Redesigning a minibinder against a DUF427 protein

The target is a DUF427 domain-containing protein from Paracoccaceae.

Target sequence: MTDASDHTGLDLTIRPAEGKWVAYTGGAIYAETSAAIELVAGDLPPVIFFPRADVAMAFFDRSSKATHAPGMGEATHFSIDAKSKVLDSAALSYEAPEAGAEAIRDYVTFNTDVVTVEKH

Starting binder sequence: MSKEELEEILKEIIDEVFEILKADYFEDFDDRQYKKMKEYLRESIDDKEEFLQHLKFLKNRVSAGGGEGAEEAIEALDFLERLYKKIRSQQ

Modelled complex:
Amino acid sequence: MTDASDHTGLDLTIRPAEGKWVAYTGGAIYAETSAAIELVAGDLPPVIFFPRADVAMAFFDRSSKATHAPGMGEATHFSIDAKSKVLDSAALSYEAPEAGAEAIRDYVTFNTDVVTVEKH
Amino acid sequence: MSKEELEEILKEIIDEVFEILKADYFEDFDDRQYKKMKEYLRESIDDKEEFLQHLKFLKNRVSAGGGEGAEEAIEALDFLERLYKKIRSQQ
């Protein structure tokens, strides 16, 4: 018996994320906002997006790397120039999102393998 | 004092702060990074929220690095923040 809700295509929910959110690594804060949005896909952990104005873009370098995320569009990659090293592809932005993901336009999300994202 | 005169004073102070950062904190930043951070602050003077956010990010980065010149850098950044808030509260 298959639960049909588990297999309903790209079922993305984009909504305001409650509270204040911080992205940091190596003891330094790279984003802080009370206007985050979250992207929820099925049972996966929410993906937190920060408005670009609330991101420390001075420490970011745009990469020539581009990847595609079904349902969201082409991701622009950024490295973060952290205290001890450069963190490749540590942040992503969708500058031309697909129609169902327009709300993430010009927001920034972080690779949580190397950047800690927390609600405060 | 005119808006233009106040902006020039603030730019001069920003430049001085970045000379302190470069002289005392260089091992944690390269010249390109200092230039980017300085230009972000200089270009955001007219946007209070953006300026204060950039300054907060910079202070947090200096604090995380520590080191011999970090206290002087933080004191200079704190002075810049107080001055900026005072000027912008009068506009």

All structures and outcomes here are computed rather than measured, with each substitution's effect inferred from the predicted interface.

The first variant is M37I+Q53N, and its predicted effect is positive. In the binder's helix 2, Ile37 rests against target Phe59, as methionine did. In helix 3, Gln53 only grazed the target, whereas the shorter Asn53 hydrogen bonds to the backbone of target Ala53. Binder Lys36 also gains a salt bridge to target Asp81. Either substitution could be responsible, and both carry forward in the incumbent, the best design so far.

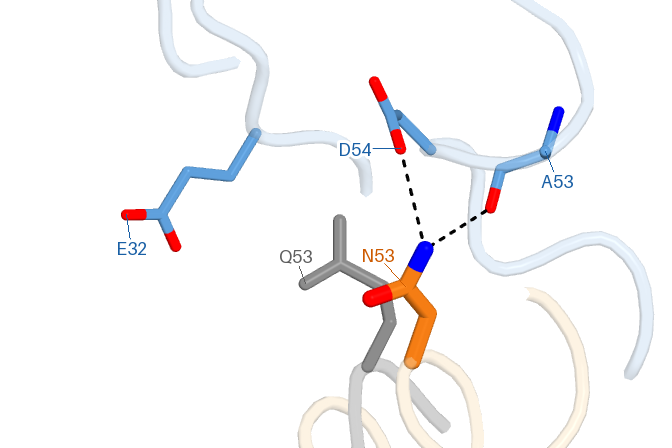
Q53N near target Glu32, Ala53 and Asp54, with the old side chain in gray, the new one in orange and target residues in blue. Dashes in these pictures mark polar contacts in a single prediction; the discussion ignores those that don't recur across predictions.

R32H, in helix 2, has a negative predicted effect. Binder Arg32 forms salt bridges with target Asp61 and Asp81, and with histidine there the binder cannot be placed reliably. A shorter, mostly neutral side chain is probably a poor partner for these acids. Arginine stays.

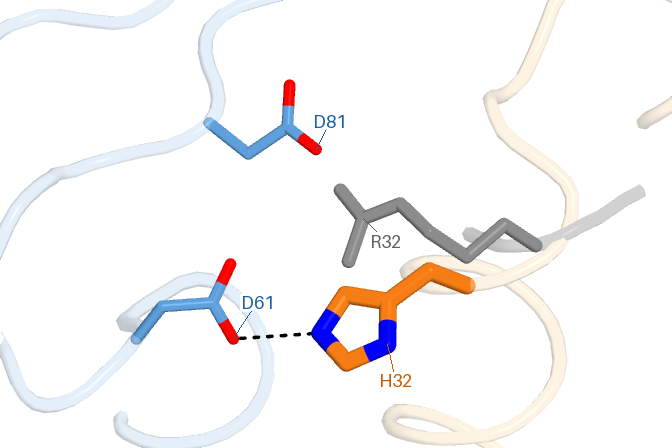
R32H beside target Asp61 and Asp81.

For the loop substitution D28K, the predicted effect is also negative. Binder Asp28 lies against target Lys83, so lysine would bring like charges together. That explanation is tentative, because the variant yields no dependable bound structure.

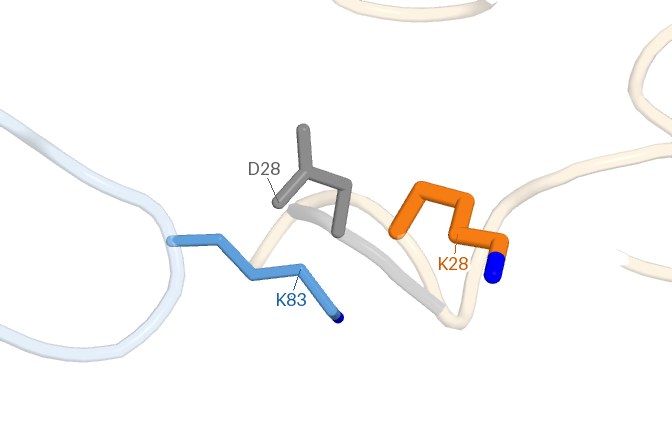
D28K next to target Lys83.

A64I, in helix 3, comes out positive in the prediction. Isoleucine touches target Gly27 and Ala28, just as alanine did, and binder Ile37 adds a contact with target Ala58. The larger hydrophobic side chain may cover these small residues more fully. Ile64 joins the incumbent.

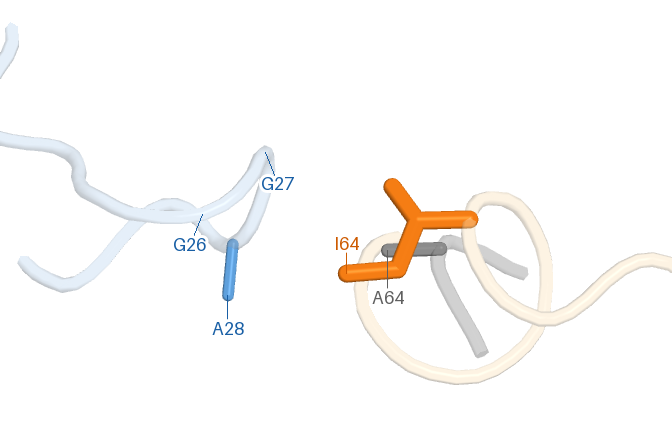
A64I with target Gly26, Gly27 and Ala28.

E49R+E50A+G65S, all in helix 3, has a positive predicted effect. Binder Glu49 sat close to the like charge of target Asp54, while Arg49 forms a salt bridge with it and leans on target Ala53. Binder Ala50 settles against that same alanine, which glutamate only brushed, and Ser65 makes light contact with target Lys83. Turning repulsion into attraction is an appealing explanation, but no substitution is tested alone. All three are kept.

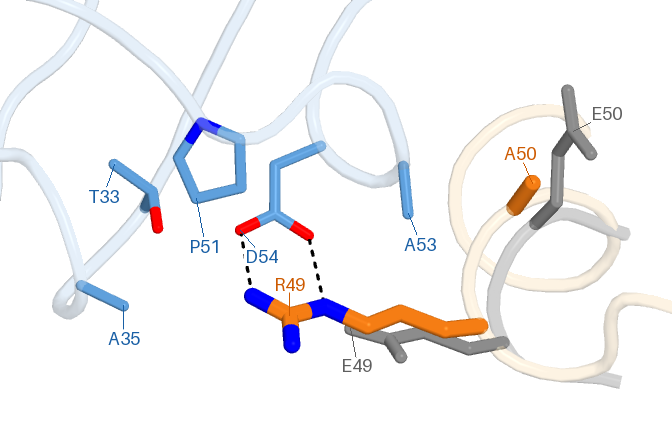
E49R and E50A near target Pro51, Ala53 and Asp54.

With H54D, in helix 3, the predicted effect is strongly negative. Binder His54 sits against target Ala56 and Ala58 and hydrogen bonds to the backbone of target Met57 and Ala58. Aspartate gives all this up for a glancing contact with target Val55, and binder Leu58 loses touch with target Phe59. A charged group that cannot donate a hydrogen bond seems ill suited to this stretch of backbone.

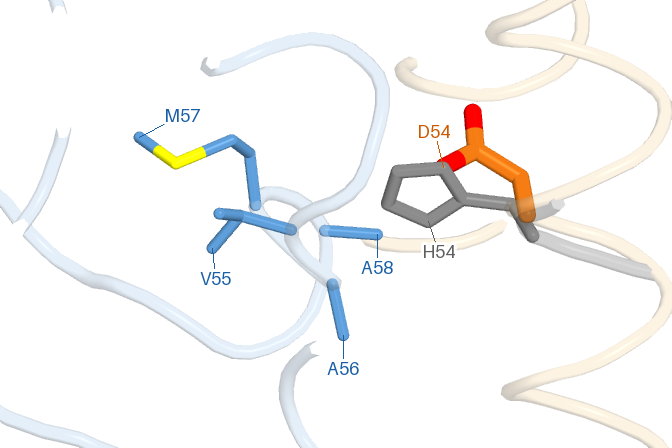
H54D alongside target Val55, Ala56, Met57 and Ala58.

F57Y+R61Y, in the same helix, has a large negative predicted effect. Binder Phe57 nestles among target Ile29, Tyr30, Ala31, Asp54, Val55 and Ala56. Tyrosine keeps most of that packing and adds hydrogen bonds to the backbone of target Glu32 and Asp54. Binder Tyr61 contacts target Phe59 and Lys83 but lacks arginine's hydrogen bond to target Tyr30, and binder Phe29 and Leu58 both come away from target Phe59. Whichever substitution is at fault, new hydrogen bonds do not guarantee a better design.

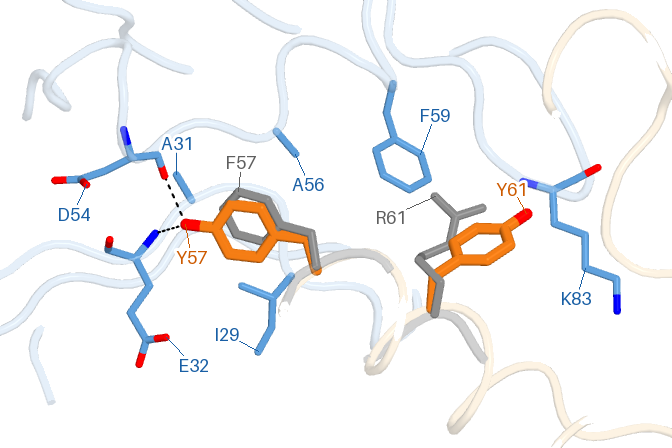
F57Y and R61Y among target Ile29, Ala31, Glu32, Asp54, Ala56, Phe59 and Lys83.

The predicted effect of H54N is positive. Asparagine preserves histidine's packing and backbone hydrogen bonds, and adds a bond to the backbone of target Val55. The gain comes even though binder Lys36 and Arg61 lose hydrogen bonds to target Phe60 and Tyr30, respectively. Asparagine is nearly the same size as aspartate, so their opposite outcomes suggest that this site prefers a neutral hydrogen bond donor. Asn54 enters the incumbent.

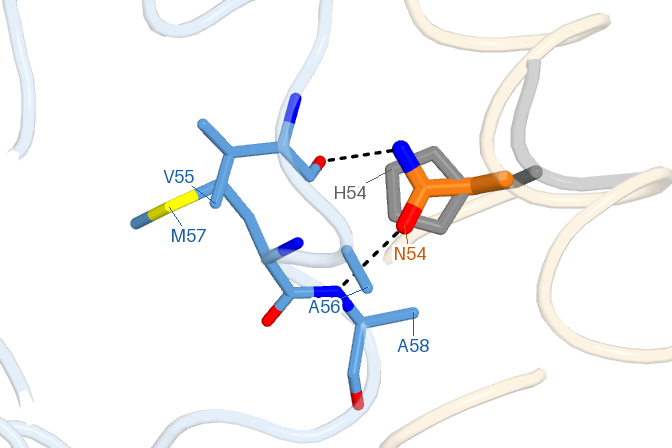
H54N with target Val55, Ala56, Met57 and Ala58.

A50L gives a strongly negative predicted effect. Binder Ala50 fits against target Ala53, which leucine, despite its size, hardly reaches. Farther off, binder Phe29 trades target Phe59 for Asp81, and binder Arg32 loses its salt bridge to that aspartate. The extra bulk may nudge the whole binder out of position.

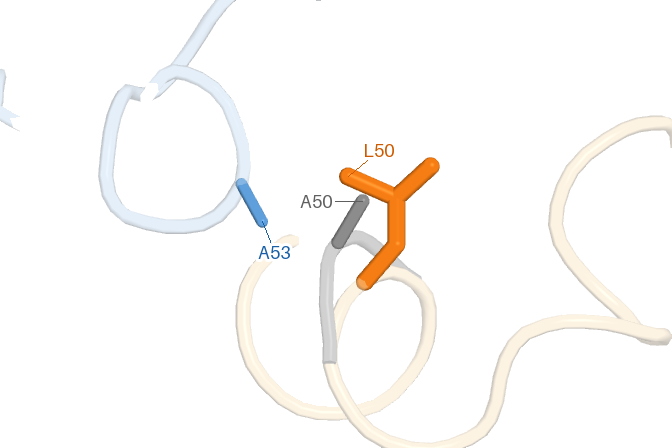
A50L opposite target Ala53.

For D28Q+F57M+I64Y, the predicted effect is again strongly negative. Binder Gln28 only skims target Lys83, as aspartate does in the incumbent, and Tyr64 extends from target Gly27 to Gly26 as well. Binder Met57 lacks the phenyl ring's contacts with target Ile29 and Asp54. That thinner packing is a plausible cause, although the other substitutions may contribute.

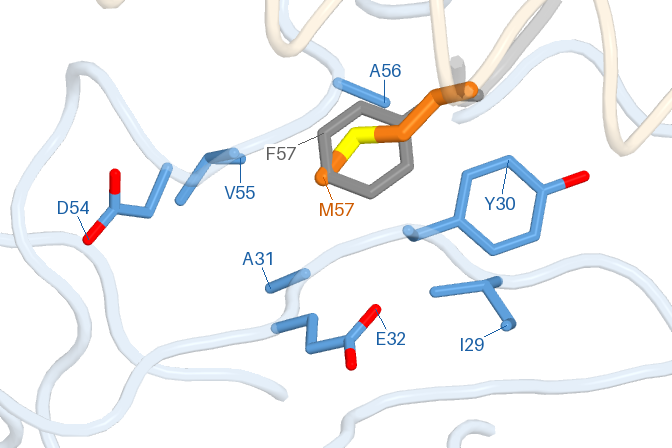
F57M amid target Ile29, Tyr30, Ala31, Asp54, Val55 and Ala56.

K56Q, in helix 3, is about neutral in its predicted effect. The salt bridge from binder Lys56 to target Glu32 disappears and glutamine finds no lasting partner, while binder Arg61 regains its hydrogen bond to target Tyr30. The bridge may be worth little, or its loss may be offset. The incumbent retains lysine.

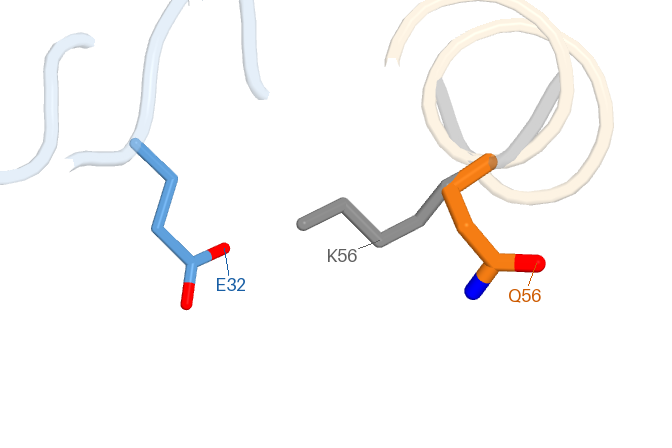
K56Q near target Glu32.

K36Y+Y40A+L58W spans helices 2 and 3, and its predicted effect is strongly negative. In the incumbent, Lys36 pairs with target Asp61 and Asp81 and bonds to the backbone of target Phe59, Tyr40 covers target Met57 and Ala58, and Leu58 meets target Phe59. The variant has no trustworthy bound arrangement, so lost charge, lost packing and crowding by tryptophan all remain possible causes.

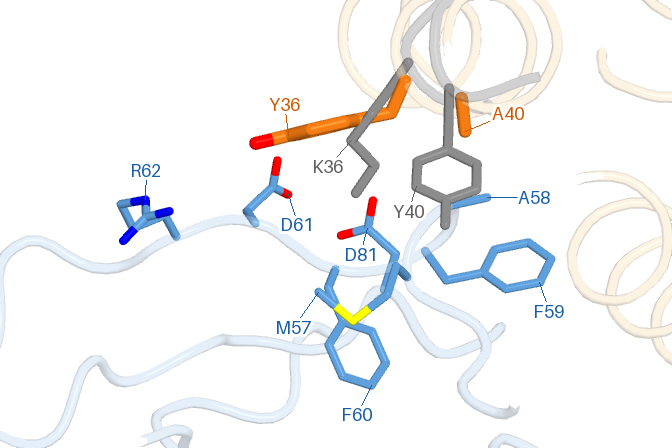
K36Y and Y40A overlaid on the earlier design's pose, with target Met57, Ala58, Phe59, Asp61 and Asp81.

A50V brings a large negative predicted effect. Valine still contacts target Ala53, but binder Phe29 leaves target Phe59, and binder Lys36 and Arg61 lose hydrogen bonds to the backbone of target Phe59 and Ala82, respectively. Taken with the leucine result, this suggests that position 50 has little room for anything larger than alanine.

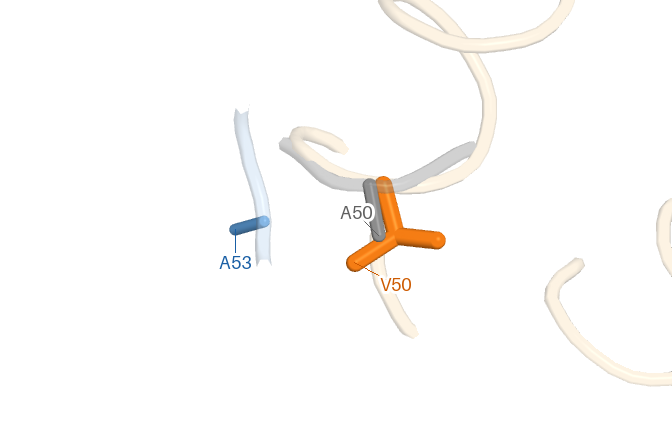
A50V beside target Ala53.

The predicted effect of R32E is strongly negative. Glutamate gives up arginine's salt bridges to target Asp61 and Asp81 and makes no stable contact of its own, while binder Lys36 slips off target Phe59. Repulsion from the acidic pair is a likely reason. Both replacements tried at position 32 point to a need for positive charge.

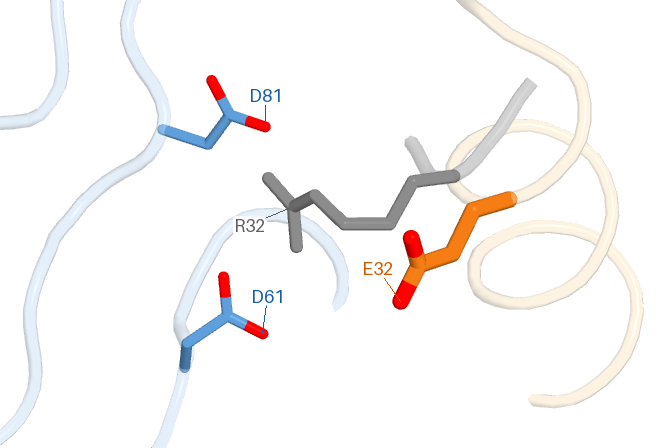
R32E with target Asp61 and Asp81.

K48E, near the start of helix 3, also has a strongly negative predicted effect. Neither residue touches the target consistently, so direct contacts do not explain it. Elsewhere, binder Asn54 loses its hydrogen bond to target Val55, and binder Lys36 moves its backbone bond from target Phe59 to Phe60.

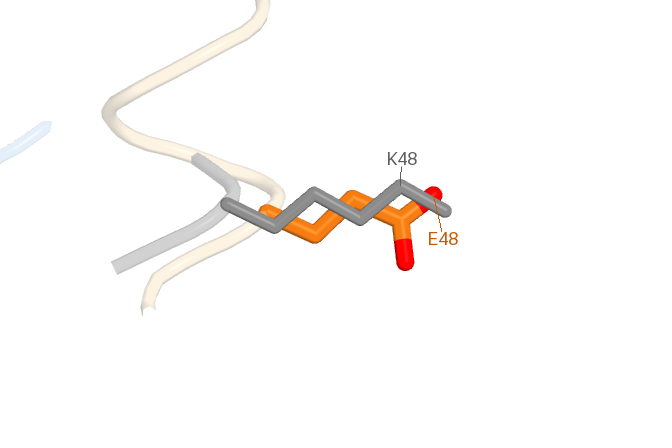
K48E, with no target residue close enough to be drawn.

D47S, in the loop before helix 3, is strongly negative in the prediction. Binder Asp47 makes only a faint contact with target Ala53, which serine does not maintain, and binder Lys36 loses its packing against target Phe59 and Asp61. Aspartate often stabilizes the start of a helix, but serine can too, so the size of the effect remains unexplained.

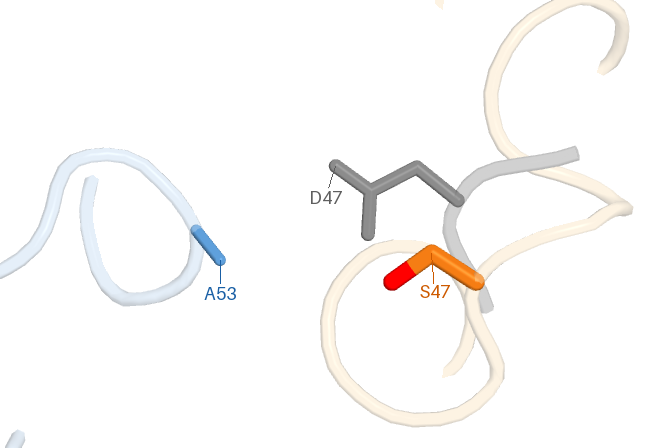
D47S near target Ala53.

For F26K, in the loop before helix 2, the predicted effect is positive. Neither side chain has a persistent target contact. Binder Arg61 recovers its hydrogen bond to target Tyr30, but that also happens with the neutral K56Q, so the contacts offer no clear explanation. Lys26 is carried into the incumbent.

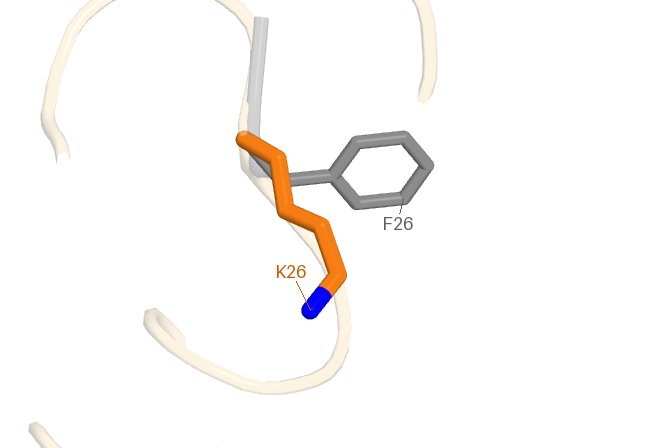
F26K, with no target residue near enough to show.

F57I+N60P, in helix 3, has a large negative predicted effect. Binder Phe57 and Asn60 both lie against target Ile29, and Asn60 also hydrogen bonds to its backbone. With both replaced, the prediction settles on no reliable complex. Isoleucine lacks the ring's broad face and proline tends to break helices, so either could be to blame.

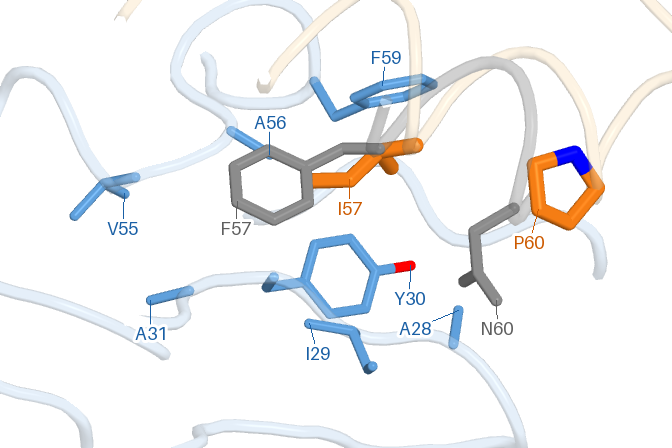
F57I and N60P near target Ala28, Ile29, Tyr30, Ala31, Val55 and Ala56.

With N53H+L58M+R61E, the predicted effect is strongly negative. Binder His53 exchanges asparagine's hydrogen bonds for bonds to the backbone of target Tyr30, Asp54 and Ala56, and Met58 keeps leucine's contact with target Phe59. Binder Glu61 bonds to the backbone of target Lys83 but loses arginine's contacts with target Tyr30, Phe59 and Asp81. An acid near target Asp81 may be costly, though this variant cannot separate that from the other changes.

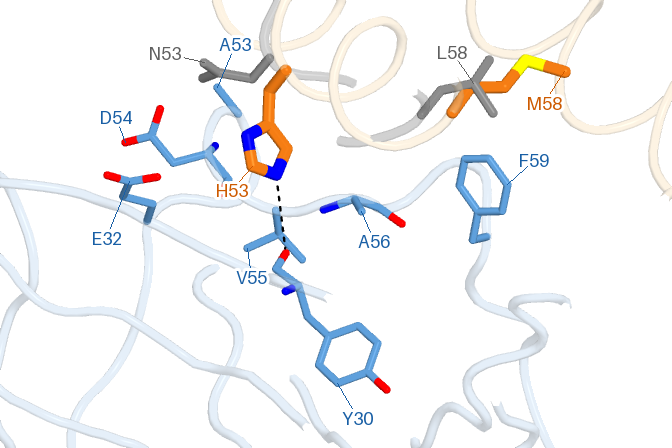
N53H and L58M with target Tyr30, Ala53, Asp54, Val55, Ala56 and Phe59.

The best design overall is therefore the incumbent established by F26K, which carries F26K+M37I+E49R+E50A+Q53N+H54N+A64I+G65S. Its predicted effect relative to the starting design is strongly positive, and its interface is modelled with confidence.

Final binder sequence: MSKEELEEILKEIIDEVFEILKADYKEDFDDRQYKKIKEYLRESIDDKRAFLNNLKFLKNRVSISGGEGAEEAIEALDFLERLYKKIRSQQ

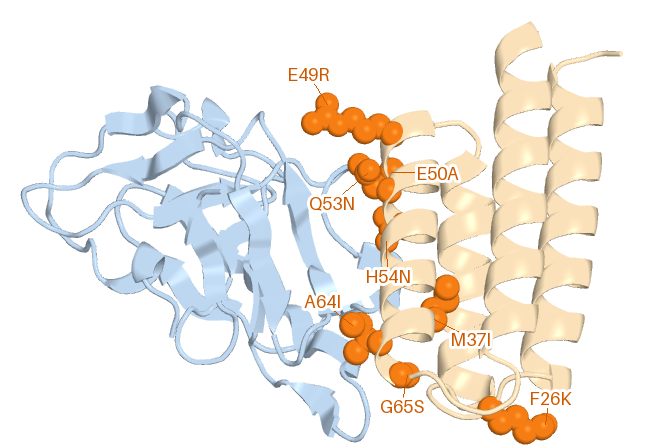
The whole final complex, with the target in pale blue, the binder in pale orange and the side chains that differ from the start as orange spheres.

Against this target, the predictions favor a binder that brings positive charge to the acidic residues. Binder Arg32 and Lys36 pair with target Asp61 and Asp81, and binder Arg49 pairs with target Asp54. The evidence is firmest for Arg32, since the other two positions change only in combinations. The bridge from binder Lys56 to target Glu32 appears dispensable.

They also favor close hydrophobic packing and neutral groups that can bond to the target's backbone. Binder Phe57 fills the patch around target Ile29, Ala31, Val55 and Ala56. Binder Phe29, Ile37, Leu58 and Arg61 gather around target Phe59, and binder Tyr40 covers target Met57 and Ala58. Single substitutions support a small alanine at binder position 50, a larger isoleucine at 64, and asparagine at 54, facing the target backbone from Val55 to Ala58. Binder Asn53 and Asn60 make further backbone hydrogen bonds.

The predictions disfavor acids at binder positions 32, 48 and 54, histidine at 32, and extra bulk at 50. Every combination that replaces binder Phe57 or Arg61 fares far worse, so both are best kept, though neither is tested alone. Positions with little or no target contact matter too, and there the predictions favor Lys26, Asp47 and Lys48 in the binder.